Substitutions in a minibinder against a SnoaL-like protein

The target is a SnoaL-like domain-containing protein from Euzebya.

Target sequence: MPDSPASEPRPTNPRATVEAYFAAVNARDFDALAALFAEDATFSPVGSRDRQGRADIAAYYPPLLAGFERGTDTPTRISVADRVVTVEIGFEGRTVGGADIAFDAVDVFDIDEDGHIARLSLWYDTRDVARQVRAANG

Starting binder: NKLIKELANEFFEFIINDDDDDDDEDSDMIIAFKPYLIKLLKKGDTKEAVKKAKKLRSKLKTSSSAYYFLSKIIKKLENQ

Structure prediction before any mutation:
């Protein structure tokens, strides 16, 4: 059997996993997104409950993203320290209710040795975003 | 159509500012209810929307943020 396991690449560095995360989020590829998390990962999104485990974490994204007719997370600064990746993000989008939304956020990823997200926290000003939505209701 | 947009934004605000105490299950039920409610309203089935919303509310803990949110939604629907 000539082909070796070494010919099947996997994410081996933390930055590659994080780049795949934003690609999956922006594509709304929820299966790809879920697969990036470790089975026992933890997730702490500001303004929402903490989540534990891949399935619980993956369930966060579809109802939130369904609230936008369009939306894009743009990483603006990526900092890597060992296996921790900190990302500054500019979000821009529009809710299905017609609110134009723009805000900055920070995501902090812990990437395990298998290249999966072991821990993720999301930080942004949820009151500012709510104010933008309320202003559109006007 | 204005009501549907208003309610969509209300649900969005609820999702991003979800209280994380003992009402996680109730909040999940609200989140799952949104597409069904919007579908009923697009058909013009406002009376059925109220009926279904009240039935869901009867399953929620009266102390939950989900209960108070859904009560606000029901009031908006009844005032149409």

All structures and binding effects here are computed, not measured.

Trial 1 makes I15V/I16M in the binder's first helix, where I15 rests on target L64 and I16 on target V129. The variant is predicted to engage the target less strongly than the starting binder, which remains the working design. V15 still meets L64, M16 shifts to target L64 and Y124, and binder N17 loses its hydrogen bond to target T126. That loss or the smaller valine may be responsible.

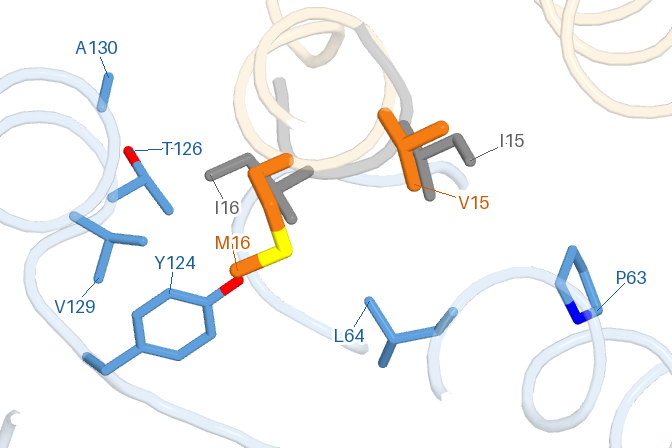
I15V/I16M near target L64, Y124 and V129, with old side chains gray, new ones orange and target residues blue. Only one of the repeated predictions is pictured each time, with dashes for its possible hydrogen bonds; the description keeps to bonds found in a majority of the models.

Trial 2 is N17S/D24W/I31M. N17 hydrogen-bonds to target T126, while D24 and I31, in the second helix, touch target R49 and P63. Modelled binding moves sharply downward, and the set is dropped. No reliable complex emerges, so the cause is uncertain, though tryptophan is a bulky replacement for an acid beside an arginine.

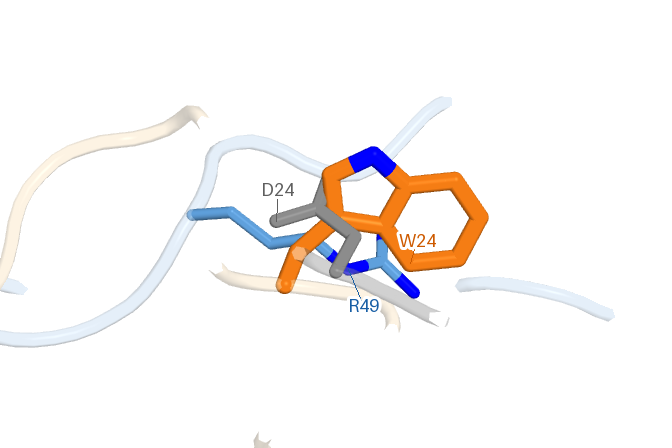
D24W beside target R49.

Trial 3 tests E6K/F12L in the first helix. E6 only grazes target N137, and F12 lies against target F68, T95, V129 and V133. Per the model, the pair probably enhances recognition, and it enters the working design. K6 rests on N137 and hydrogen-bonds to it through backbone. L12 touches target G67, F68 and T95, and binder A8 reaches target V96. The smaller leucine may let the helix settle better, but either substitution could supply the gain.

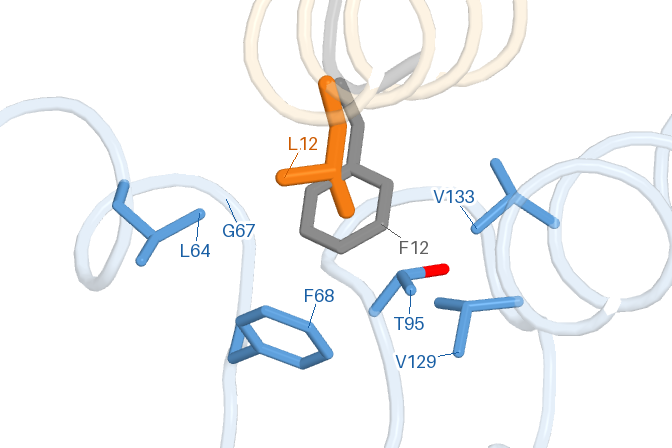
F12L among target G67, F68, T95, V129 and V133.

Trial 4 introduces K5L/D18H. K5 lies on target G97, and D18, at the end of the first helix, has shown a backbone hydrogen bond to target G47. Predicted affinity is far lower, so both are discarded. With no dependable docked structure, the contacts offer no explanation.

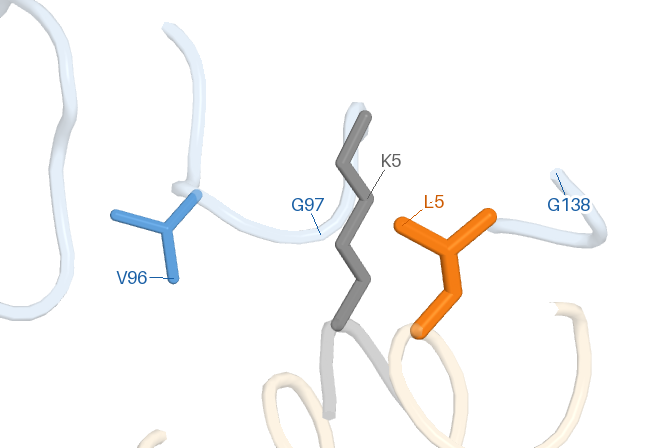
K5L near target V96 and G97.

Trial 5 combines E13L/N17F/D19N. E13 forms a salt bridge with target R134, N17 hydrogen-bonds to target T126, and D19, in the following loop, pairs backbones with target G47. Next to the working design, the variant is predicted to bind about equally well and is not kept. L13 covers target A130, V133 and R134, F17 covers T126 and A130, and N19 touches target S48. Binder D18 trades its G47 bond for a salt bridge with target R49. New packing plausibly offsets the lost polar bonds.

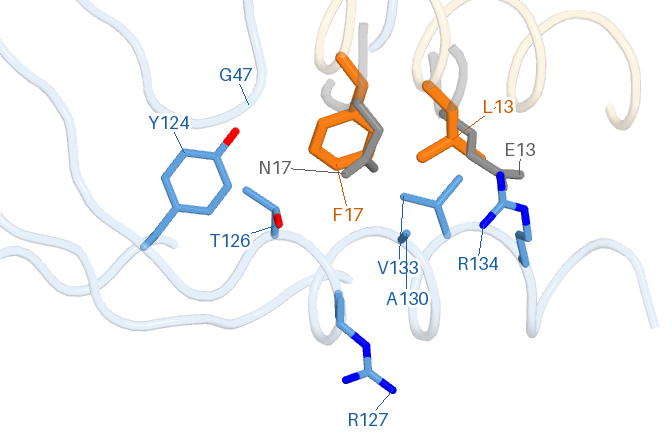
E13L/N17F near target T126, A130, V133 and R134.

Trial 6 is N9S/L12Y. N9 hydrogen-bonds to target T95, N137 and the G97 backbone, and L12 sits on target G67, F68 and T95. In the model the variant engages the target far less strongly, and it is set aside. It finds no trustworthy placement. Serine may be too short to span asparagine's partners, or tyrosine too large for leucine's space.

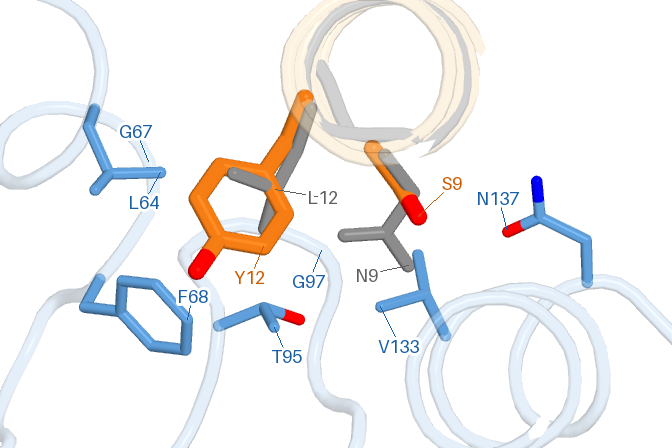
N9S/L12Y, laid onto the earlier design's pose, near target F68, T95, G97 and N137.

Trial 7 makes L12F/D19F/D24L, replacing the leucine by target F68, the aspartate bonded to target G47 and the aspartate against target R49. Computed binding falls steeply, and the working design stands. The model cannot place this variant with confidence. The starting binder docks with F12, so the ring alone is an incomplete explanation; losing two acids near R49 may also matter.

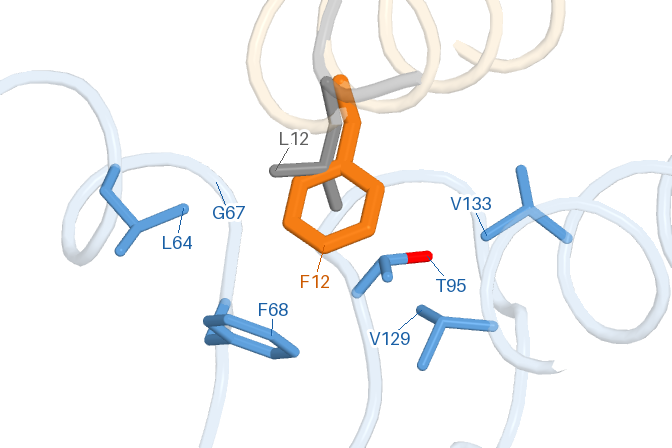
L12F near target G67, F68 and T95.

Trial 8 tests D24N/D28E. Both aspartates face target R49, D24 touching it and D28 forming a salt bridge. Per the model, recognition probably stays about intact, and the pair is not adopted. N24 keeps the contact and E28 the bridge, suggesting that the flexible arginine accommodates modest changes among polar partners.

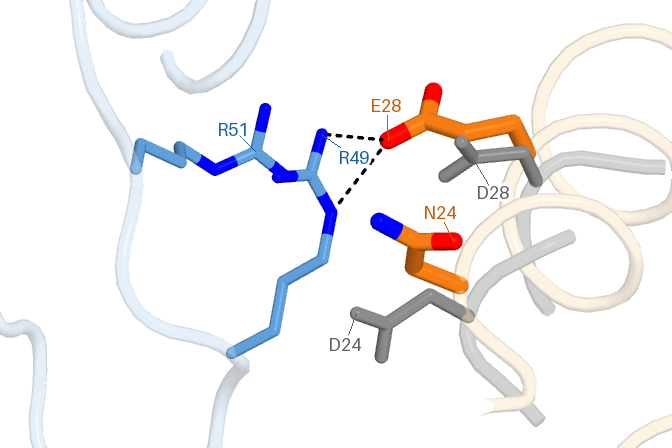
D24N/D28E beside target R49 and R51.

Trial 9 introduces N9Q/E13V/I31L. N9 bonds to target T95, G97 and N137, E13 pairs with target R134, and I31 rests on target P63. Predicted affinity is lower, and the set is dropped. Of asparagine's hydrogen bonds, Q9 keeps only the one to T95. V13 touches target V133 and R134 without a salt bridge, L31 leaves P63 and merely brushes target R51, and binder A8 loses target V96. Glutamine's extra length probably suits the polar cluster poorly, though the other losses could contribute.

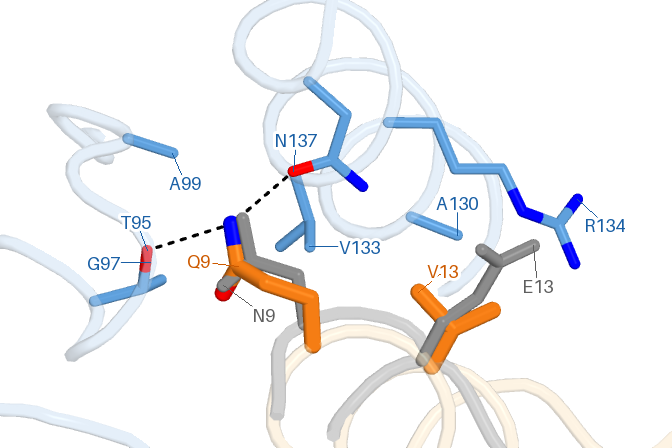
N9Q/E13V near target T95, G97, R134 and N137.

Trial 10 is K6A/I15L. K6 contacts target N137, and I15 touches target P63 and L64. The variant is expected to bind about as well as the working design, which is retained. A6 scarcely reaches N137, L15 keeps only P63, and binder L12 gains target V133. Unless the effects cancel, the lysine contributes little, which hints that F12L mattered more in trial 3.

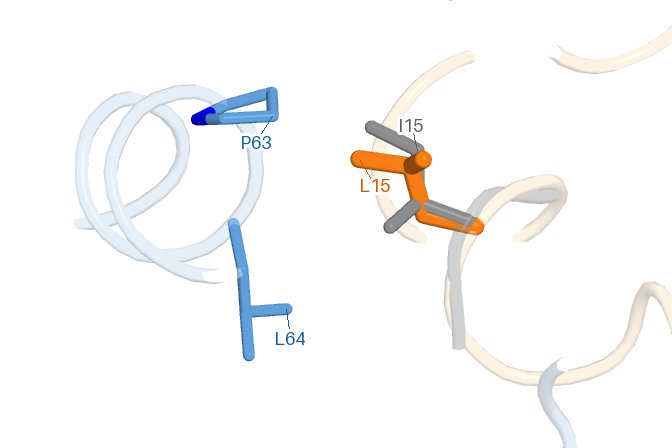
I15L beside target P63 and L64.

Trial 11 makes L12Y/I16N. L12 lies by target G67, F68 and T95, and I16 against target Y124, T126 and V129. The variant is predicted to engage the target much less strongly and is discarded. No credible complex forms. Both substitutions put polar groups against a largely nonpolar surface, where shedding water may be costly.

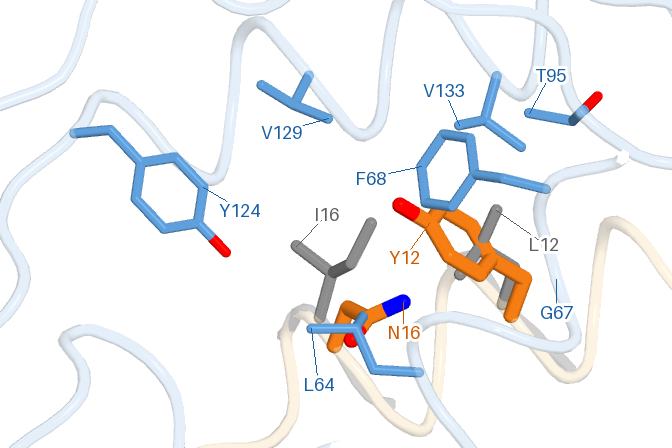
L12Y/I16N, laid onto the earlier design's pose, near target F68, Y124 and V129.

Trial 12 tests L12F/I16F, changing the same residues on target F68 and V129. Modelled binding moves far downward, and neither is kept. The docking is again unreliable. Two rigid rings a helical turn apart may crowd this surface even though both are hydrophobic.

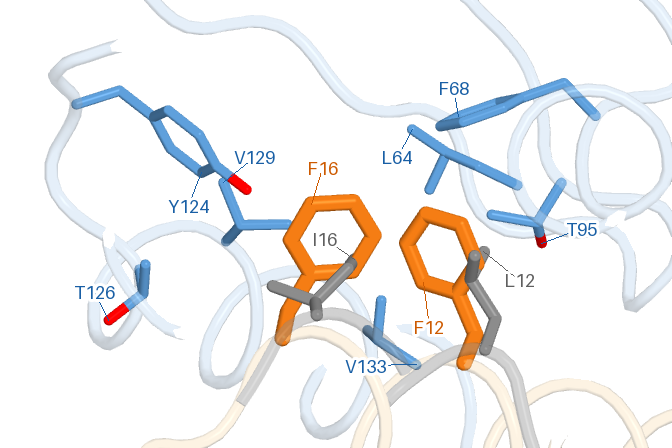
L12F/I16F near target L64, F68, Y124 and V129.

Trial 13 pairs I16V/D28N. I16 touches target Y124, T126 and V129, and D28 forms the salt bridge with target R49. Per the model, the pair probably impairs recognition severely, so it is dropped. Without a convincing complex, the cause is open: valine may underfill its site, and asparagine gives up a charge.

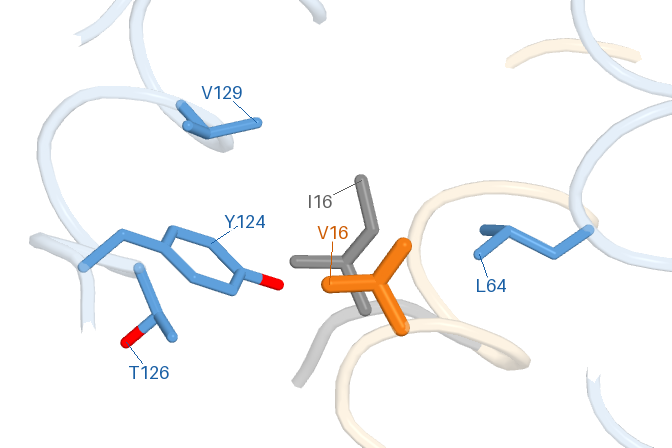
I16V near target Y124, T126 and V129.

Trial 14 brings together E13L/I16M, replacing the glutamate paired with target R134 and the isoleucine on target Y124, T126 and V129. Predicted affinity is higher, and this becomes the working design. L13 spreads over target A130, V133 and R134, while M16 reaches target L64, Y124 and V129. Binder I15 gains a backbone hydrogen bond to target S48, and binder D18 a backbone bond and salt bridge to target R49. Leucine seems to suit the target helix's nonpolar face, and flexible methionine may reach where a ring cannot fit. Each appeared earlier in a set that brought no gain, so the accompanying substitutions apparently matter.

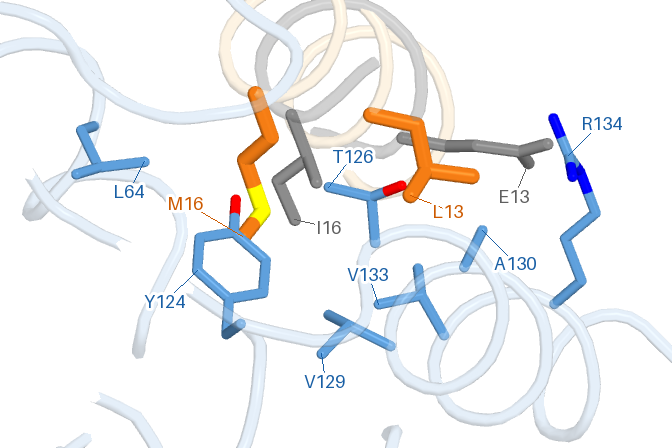
E13L/I16M near target L64, Y124, V129, V133 and R134.

Trial 15 is N17V/D20R/D28N. N17 now only skims target G47 and T126, D20 in the loop has no lasting contact, and D28 pairs with target R49. Next to the working design, the variant is predicted to bind better, and all three are carried forward. V17 rests on T126, R20 touches target S48 and hydrogen-bonds to the target V46 backbone, and N28 hydrogen-bonds to R49. Binder E10 gains a salt bridge with target R134, binder L13 and M16 add target V129 and F68 respectively, and binder D18 loses its R49 bonds. Arginine's reach may help anchor the loop, though its effect is not isolated. Tolerance of N28 here points toward I16V as the problem in trial 13.

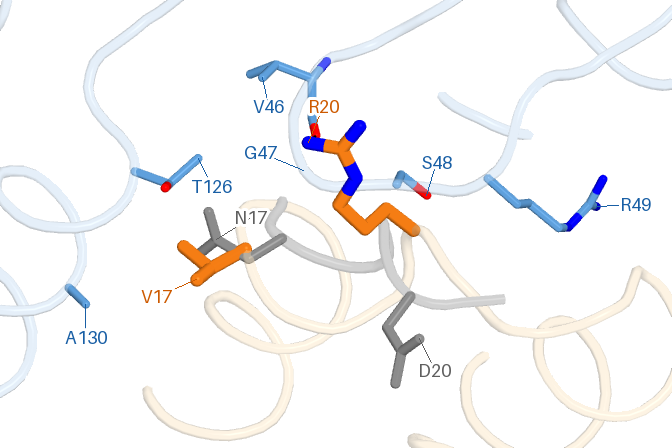
N17V/D20R near target V46, S48 and T126, with the old binder laid onto the new pose.

Trial 16 makes S27V/I31V in the second helix, where S27 hydrogen-bonds to target R49 and I31 touches target P63. The variant is computed to engage the target less strongly and is not kept. Both valines touch the same partners, but V27 cannot make serine's hydrogen bond. Binder D19 gains bonds to R49 and binder V17 reaches target Y124, while binder L13, I15 and M16 lose target V129, L64 and F68 respectively. The thinner hydrophobic packing may outweigh the gains.

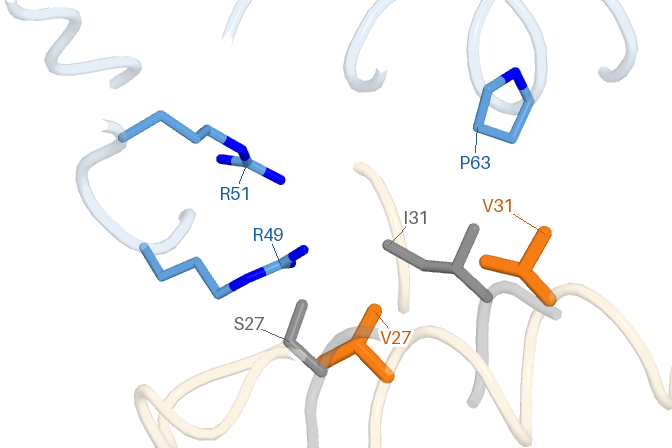
S27V/I31V near target R49 and P63.

Trial 17 tests A8H/L13E/D19N. A8 just brushes target V96, L13 covers target V129, A130, V133 and R134, and D19 bonds to target G47, S48 and R49. Modelled binding moves downward, and the set is dropped. H8 rests on V96, and N19 loses the R49 backbone bond. E13 regains the R134 salt bridge but leaves V129 and V133, while binder E10 loses its own bridge. Binder V17 gains target A130, but binder M16 loses target Y124 and binder S27 its R49 bond. Glutamate may simply take over E10's role at the expense of leucine's packing.

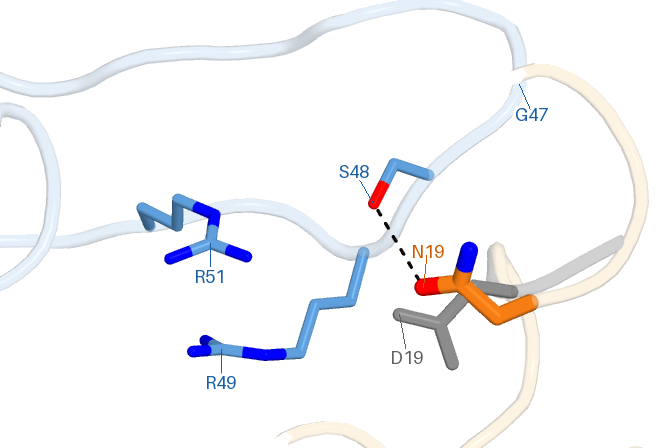
D19N beside target G47, S48 and R49.

The best design overall comes from trial 15 and carries E6K/F12L/E13L/I16M/N17V/D20R/D28N. It is predicted to bind far better than the starting binder, with a confidently modelled interface.

Final binder: NKLIKKLANEFLLFIMVDDRDDDDEDSNMIIAFKPYLIKLLKKGDTKEAVKKAKKLRSKLKTSSSAYYFLSKIIKKLENQ

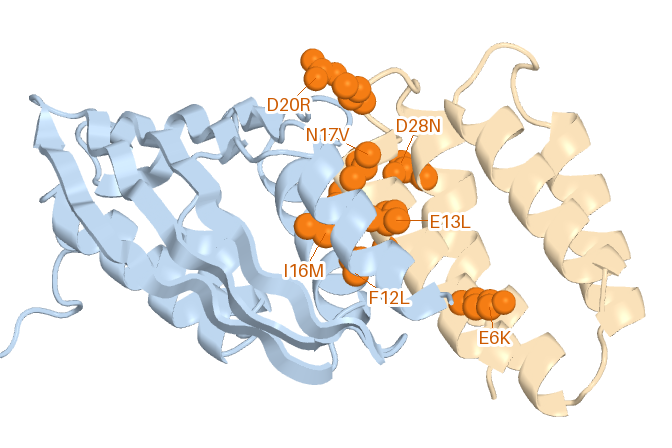
The whole final complex, with the target pale blue, the binder pale orange and side chains that differ from the start as orange spheres.

The predictions favor a first helix with an aliphatic face: binder L12 against target G67, F68 and T95, L13 along target V129, A130, V133 and R134, I15 on target Y60, P63 and L64, and M16 among target L64, F68, F103, Y124 and V129. Binder V17 and I31 extend this packing to target T126 and P63.

Around that face, they favor polar side chains of suitable reach: binder N9 for target T95, G97 and N137, and binder E10 for target R134. Binder D18, D19 and R20 hold the target loop from V46 to R49, largely through backbone hydrogen bonds, while binder D24, S27 and N28 surround target R49.

They disfavor aromatic rings at binder position 12, aromatic, polar or shorter residues at 16, replacing N9, and hydrophobic residues at 24 or 27. Because every trial changes several residues together, these preferences are inferences from combinations.